# Side-chain swaps in a nanobody against an HxlR-type protein

The surface this nanobody covers is mostly helical, with exposed hydrophobic side chains lying among charged and polar ones. It belongs to a bacterial HTH (helix-turn-helix) HxlR-type domain-containing protein.

Target sequence: MELKPELCRVDDALGIIVGKWKPIILLILLQDGTKRFSELKRRVPGITQKMLTNQLRELEKEDIIIRKVYPEVPPKVEYSISEYGKSLEPILTAMHDWGTNHTMRKNKATAE

Starting nanobody: EVQLVESGGGLVQPGGSLTLSCAASGFTFKYNIMAWYRQAPGKKRELVAGIFVAGMPNYMDSVKGRFTISRDNAKNSVYLQMNSLRAEDTAVYYCATVNLLDVISVPDYEKYILWGQGTLVTVSS

Computed backbone of the complex, before any changes:
Amino acid sequence: MELKPELCRVDDALGIIVGKWKPIILLILLQDGTKRFSELKRRVPGITQKMLTNQLRELEKEDIIIRKVYPEVPPKVEYSISEYGKSLEPILTAMHDWGTNHTMRKNKATAE
Amino acid sequence: EVQLVESGGGLVQPGGSLTLSCAASGFTFKYNIMAWYRQAPGKKRELVAGIFVAGMPNYMDSVKGRFTISRDNAKNSVYLQMNSLRAEDTAVYYCATVNLLDVISVPDYEKYILWGQGTLVTVSS
């Protein structure tokens, strides 16, 4: 059986979730549920309003999160993980586990 | 309110086995890292085994091959199977937990670790 590297879709998945903030934003929404913009910004130190807006827009474009606007004065805007976006949970938690263990393994070697 | 309740400690002969259990409540268990620590008389508390959110285990060197950590998210429980027990394993064993997002969000997450009351394991003839 001959494998075709151009049919490997790992890079497609990485292209959606790679970055400093997208994994953290998604883990907040998965664990803590629906959040307003200000709640997300408070939980992610160092992110600017412009950066958070762009991250949320990209995730919404890929149908990973849902943006819901309520007609109040001022309008209430909420973000939540979509049903499709929930399928990323096993991937994100496994990557975090692996990265955490890798960092611990590296720190043991350095402290010797 | 967060609670960790250990059980399964007791007196066992060298070469014997025990299973420790920790029942958790008051938080979303599947998003927490779980661990077992132990403290022998006159010693500092030390990490024995941890199990990460997706189930990856980690062990101190002296227990590798003898101890197995596992978790059951449906029962909100973590277990430590201890085989081939030695006198040096005598200690109070503590269940411990920390939330995944606390590990990510704060540089000194060690102060957010929550502890159980402990269960005594004595390995003696």

All structures and effects on binding here are computed rather than measured, and may be mistaken. Residues are numbered sequentially along each chain, without an antibody numbering scheme. Each variant is built on and compared with the reference, meaning the best design so far.

## Y31W

In CDR1, the nanobody's first binding loop, Y31 rests against target Q31 and E89 and hydrogen-bonds to E89 and the backbone of L30. Swapping it for tryptophan is expected to enhance affinity.

W31 gives up those hydrogen bonds but packs against target L27, L30, Q31, E89 and T93, while binder M56 gains a backbone hydrogen bond to target D97. The broader ring probably buries enough surface to repay the loss. This variant becomes the reference.

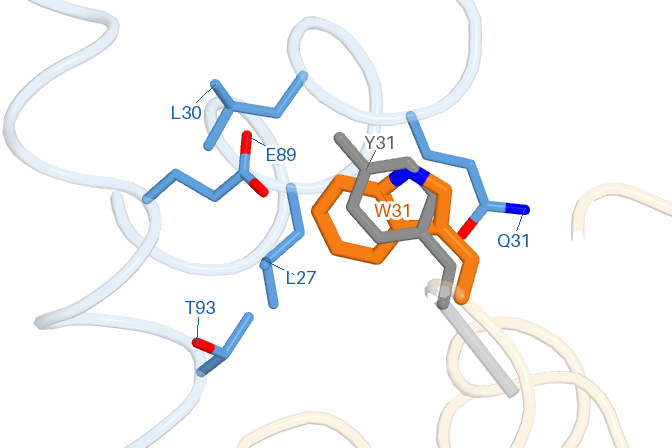
Y31W beside target L27, L30, Q31, E89 and T93, with the old side chain gray, the new one orange and target residues blue. Here and below, any dashes link polar atoms that lie close in one sampled model; only those that persist from model to model count as bonds in the text.

## N99Q

N99 in CDR3 hydrogen-bonds to target Q31. Glutamine offers the same amide one carbon farther out, and is predicted to destabilize the complex greatly.

The nanobody can no longer be placed reliably on the target. Hydrogen bonds depend on distance and angle, so the extra reach may misalign the amide. N99 stays.

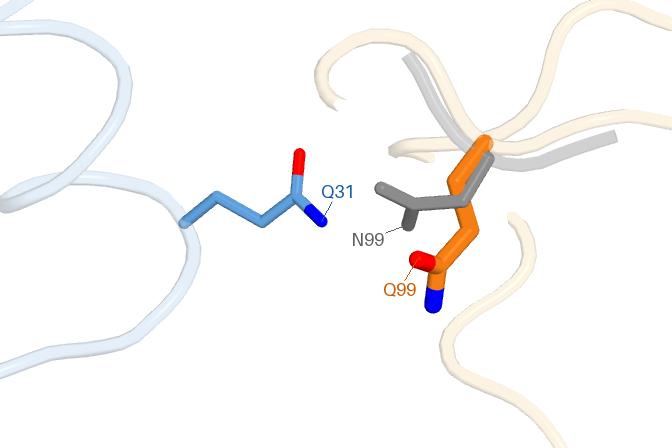
N99Q with target Q31.

## W31Y and V53T

Binder W31, lying across target L27, L30, Q31, E89 and T93, returns to tyrosine. In CDR2, V53 touches target T93 and makes a backbone hydrogen bond to D97; it becomes threonine. Together the swaps are expected to reduce affinity sharply.

No trustworthy arrangement emerges, and neither swap is kept. Since the starting design accommodates Y31, threonine may add a penalty by putting a hydroxyl where valine has a methyl.

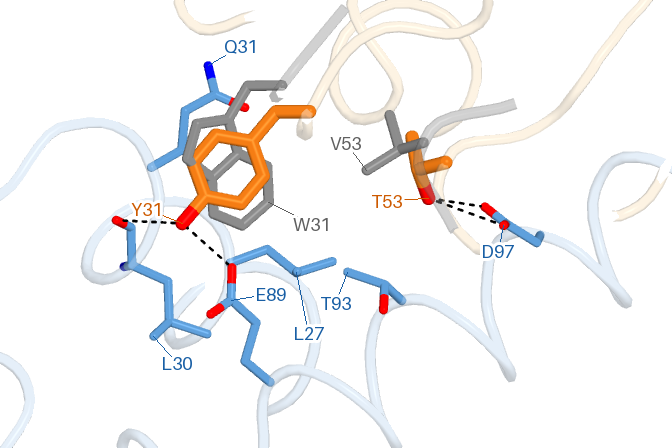
W31Y and V53T near target L27, L30, Q31, E89, T93 and D97.

## W31L and V53I

Leucine now replaces the ring covering target L30 and its neighbours, and isoleucine lengthens the valine against target T93. The prediction is a much less stable complex.

The binding geometry is too uncertain to read. Leucine may cover too little surface, or isoleucine may crowd the helix, but their effects cannot be separated. Both are dropped.

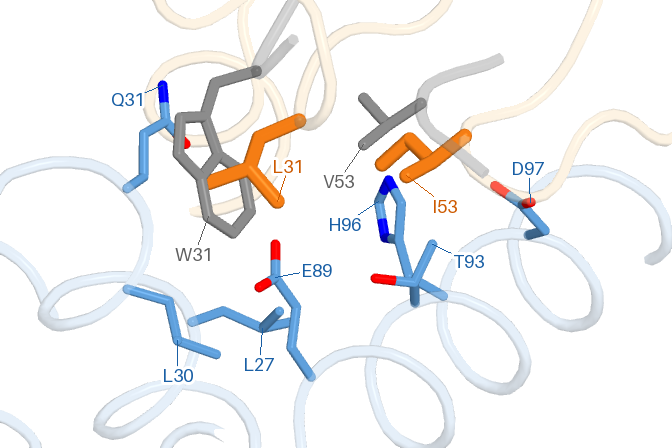
W31L and V53I near target L27, L30, Q31, E89, T93, H96 and D97.

## K30N

K30 in CDR1 forms a salt bridge with target E89. Asparagine in its place is expected to reduce affinity.

N30 makes no lasting contact with the target. Being shorter and neutral, it presumably cannot replace lysine's attraction to the carboxylate, and the reference keeps K30.

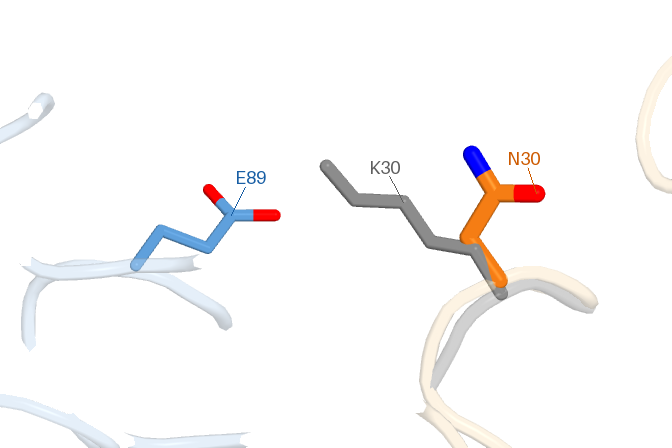
K30N with target E89.

## W31Y and F52S

Tyrosine again replaces W31 on the patch around target L30 and E89, while serine replaces CDR2's F52, which leans on target D97 and T100. This pair is predicted to destabilize the complex severely.

With no dependable model of the bound state, contacts cannot explain the result. Changing both loops may unsettle their fit, though each swap's share is unclear. The reference stands.

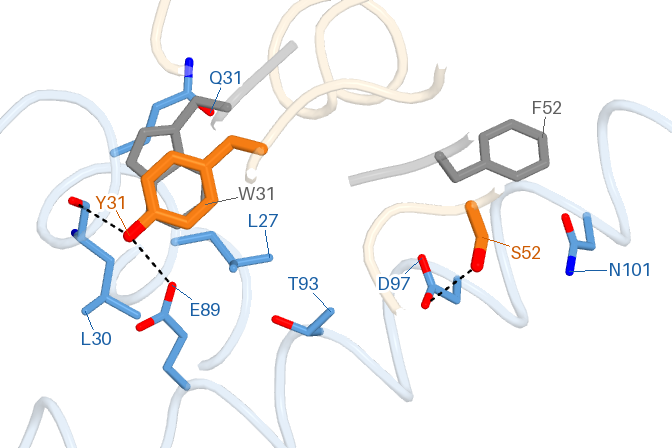
W31Y and F52S near target L27, L30, Q31, E89, T93, D97 and N101.

## L101R

L101 in CDR3 nestles against target L27, I28 and Q31. With arginine here, a large drop in affinity is expected.

The variant finds no convincing position on the target. A long, charged side chain probably suits this mostly hydrophobic patch poorly, because burying a charge means stripping away its water. L101 is retained.

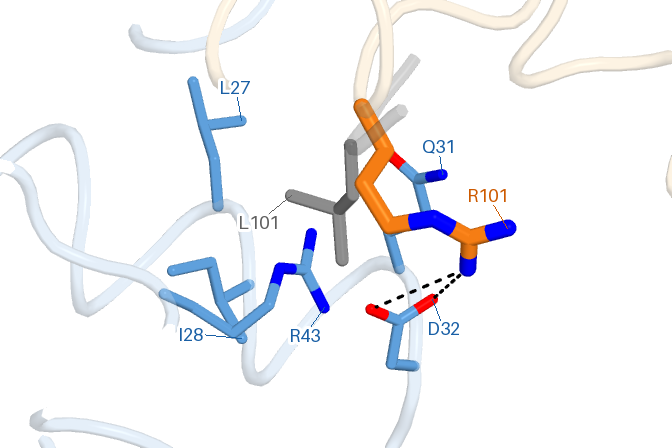
L101R among target L27, I28, Q31, D32 and R43.

## F52G

Glycine removes the whole F52 side chain, which lies against target D97 and T100. The swap is predicted to stabilize the complex.

G52 only grazes D97, but nearby contacts shift. Binder M56 reaches target A94, binder P57 gains a backbone hydrogen bond to target N101, and binder N58 meets target M104. Meanwhile, W31 loses target L27 and M56 loses target N101. Glycine's backbone freedom may let CDR2 settle better along the helix. The new reference carries W31 and G52.

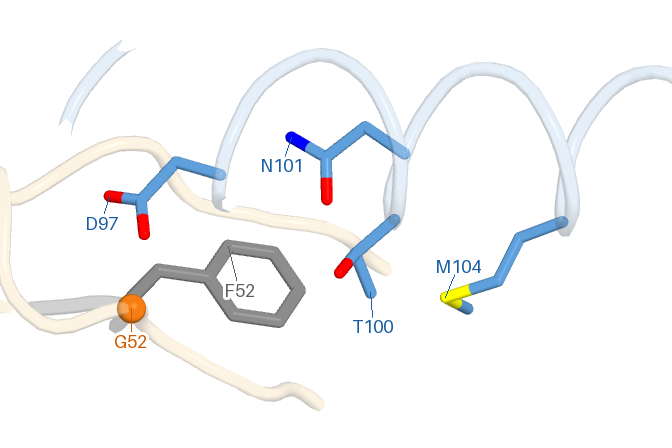
F52G facing target D97, T100, N101 and M104.

## A54I and M56S

In CDR2, A54 fits against target T93, A94 and D97, and M56 against A94, D97 and W98; both make backbone hydrogen bonds to D97. Enlarging the first to isoleucine while shrinking the second to serine is expected to reduce affinity substantially.

No reliable bound structure results. Isoleucine may push the loop off the helix, and serine may leave methionine's space unfilled. Neither is carried forward.

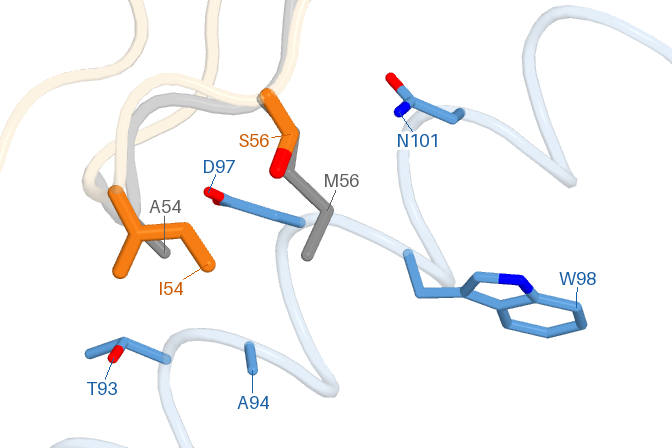
A54I and M56S along target T93, A94, D97, W98 and N101.

## L101W

Tryptophan takes the place of the binder leucine that contacts target L27, I28 and Q31. Strong destabilization of the complex is predicted.

W101 touches target I28 and R43, leaving L27 and Q31. Binder L100 also loses L27, and binder S105 loses its hydrogen bond to the R43 backbone. The ring seems too bulky for leucine's place, so hydrophobicity alone is probably insufficient. Leucine stays.

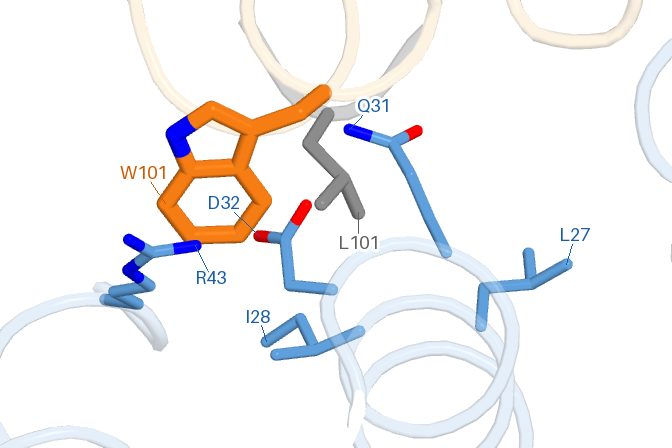
L101W among target L27, I28, Q31, D32 and R43.

## W31T

In the current reference, binder W31 covers target L30, Q31, E89 and T93. Swapping it for threonine is expected to reduce affinity by a wide margin.

The nanobody's placement becomes uncertain. A small polar side chain probably cannot span the two helical stretches that an aromatic ring reaches. W31 remains.

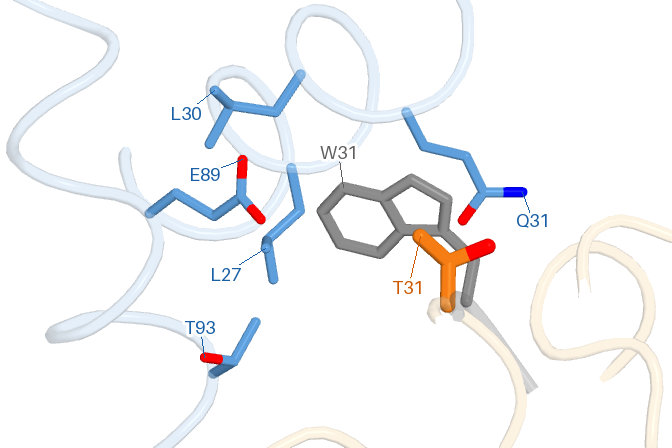
W31T laid onto the earlier design's pose, with target L27, L30, Q31, E89 and T93.

## G52H

Binder G52, in marginal contact with target D97, becomes histidine. The complex is predicted to be far less stable.

There is no credible geometry to inspect. Histidine may disturb the loop arrangement that glycine allows, but size cannot be the whole reason, since earlier references accommodate phenylalanine. G52 is kept.

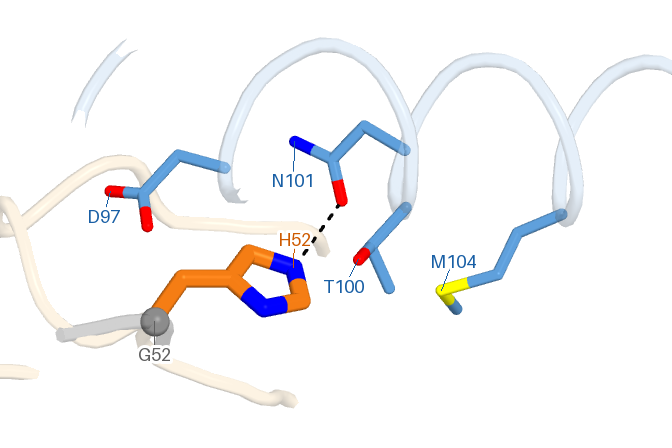
G52H facing target D97, T100, N101 and M104.

## L101I

Binder L101, against target L27, I28 and Q31, is swapped for its isomer isoleucine. Expected affinity is essentially unchanged.

I101 touches the same residues. Alongside the arginine and tryptophan variants, this suggests that the patch suits a medium-sized aliphatic group and tolerates different branching. The reference still carries leucine.

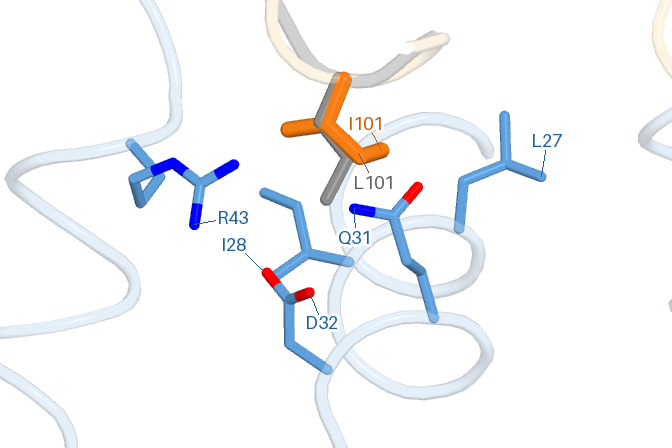
L101I among target L27, I28, Q31, D32 and R43.

## G55H and M56N

Binder G55 and M56 both make backbone hydrogen bonds to target D97, and M56 also lies against A94, D97 and W98. Changing them to histidine and asparagine, respectively, is predicted to destabilize the complex.

The backbone bonds survive and binder S105 gains contact with target P45, but N56 packs only against D97. Lost hydrophobic contact with A94 and W98 is a plausible cause, although H55 may contribute. Both swaps are set aside.

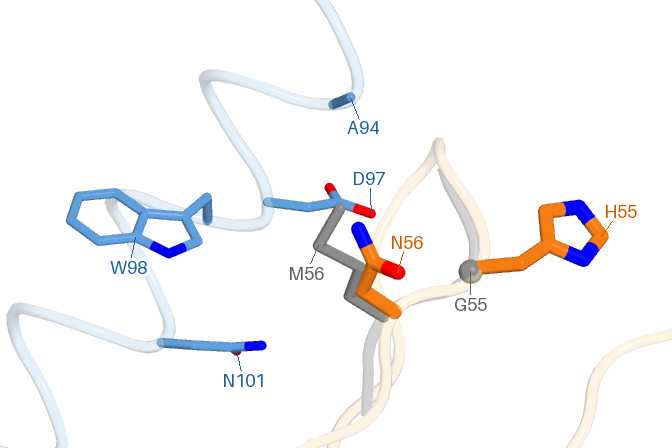
G55H and M56N along target A94, D97, W98 and N101.

## P57A and S105L

P57 in CDR2 makes a backbone hydrogen bond to target N101, and S105 in CDR3 hydrogen-bonds to the backbone of target R43. Alanine at 57 with leucine at 105 is expected to enhance affinity.

A57 preserves the bond to N101. L105 trades serine's hydrogen bond for packing against target I28 and R43, while binder L100 loses target L27. The added hydrophobic cover may explain the gain, but so may a more flexible CDR2, as neither swap is tested alone. Both enter the reference.

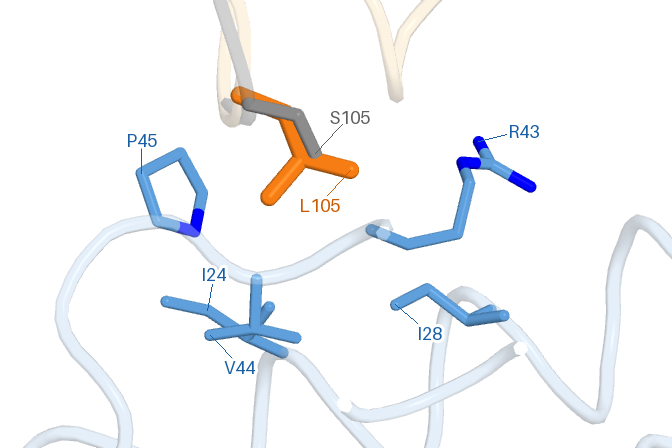
S105L near target I24, I28, R43, V44 and P45.

## Y59S

Y59, at the end of CDR2, just brushes target K108. Serine here is predicted to leave the stability of the complex about the same.

S59 has no persistent target contact, and binder L105 loses its contact with target R43. The tyrosine is probably too peripheral to matter much, and the reference is unchanged.

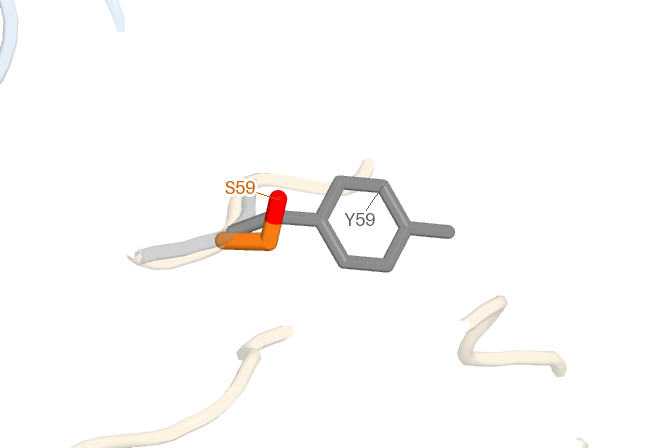
Y59S, with no target residue close enough to be drawn.

## N58P

N58 in CDR2 hydrogen-bonds to target N101 and rests on M104. A swap to proline is expected to reduce affinity.

P58 touches both residues, but its hydrogen bond is gone, as is the one between binder A57 and N101. Binder M56 shifts from target A94 to N101. Proline cannot donate a hydrogen bond and restricts the backbone, which probably disrupts this polar network. N58 stays.

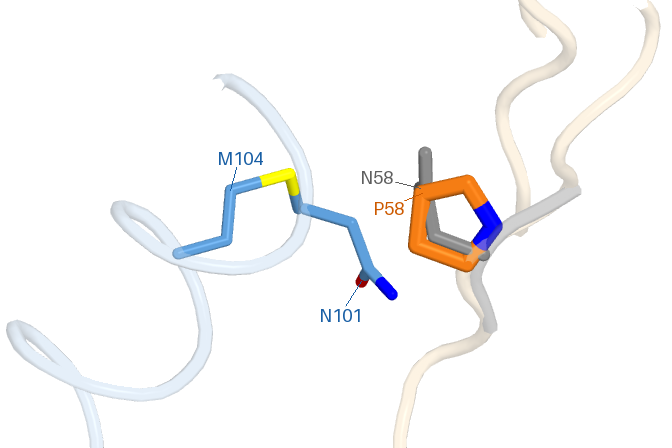
N58P with target N101 and M104.

## The resulting design

The best design overall carries Y31W, F52G, P57A and S105L. It is predicted to form a much more stable complex than the starting nanobody, and its interface is modelled with confidence.

Final sequence: EVQLVESGGGLVQPGGSLTLSCAASGFTFKWNIMAWYRQAPGKKRELVAGIGVAGMANYMDSVKGRFTISRDNAKNSVYLQMNSLRAEDTAVYYCATVNLLDVILVPDYEKYILWGQGTLVTVSS

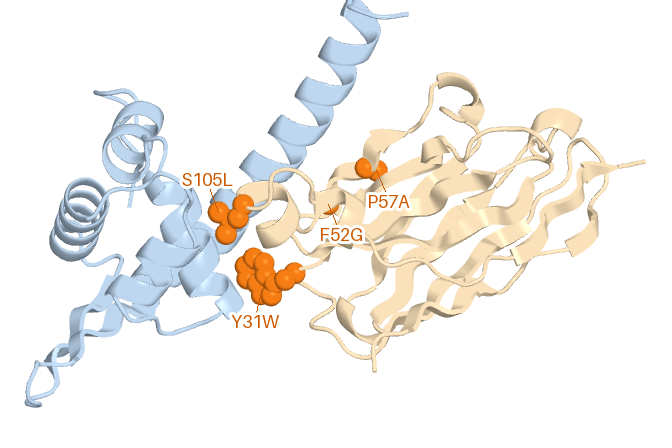
The whole final complex, with the target pale blue, the binder pale orange and side chains that differ from the start as orange spheres.

## What this target wants from a binder

In CDR1, the predictions favor a positive K30 opposite target E89, and a broad aromatic W31 spanning target L30, Q31, E89 and T93.

In CDR2, they favor a backbone that hydrogen-bonds to target D97 through positions 53 to 56 and to N101 through position 57. Glycine does best at 52. Compact V53 and A54 and the long, hydrophobic M56 supply packing, though they are changed only in paired swaps. N58 adds a hydrogen bond to target N101, while position 59 appears tolerant.

In CDR3, they favor the short amide of N99 at target Q31, and leucine or isoleucine at 101 against target L27 and I28. Binder L100, I104 and L105 extend the aliphatic cover over target H96, I24 and I28.

The predictions argue against removing the charge at 30, a small residue at 31, histidine at 52, proline at 58, a longer amide at 99, and a charged or bulky side chain at 101.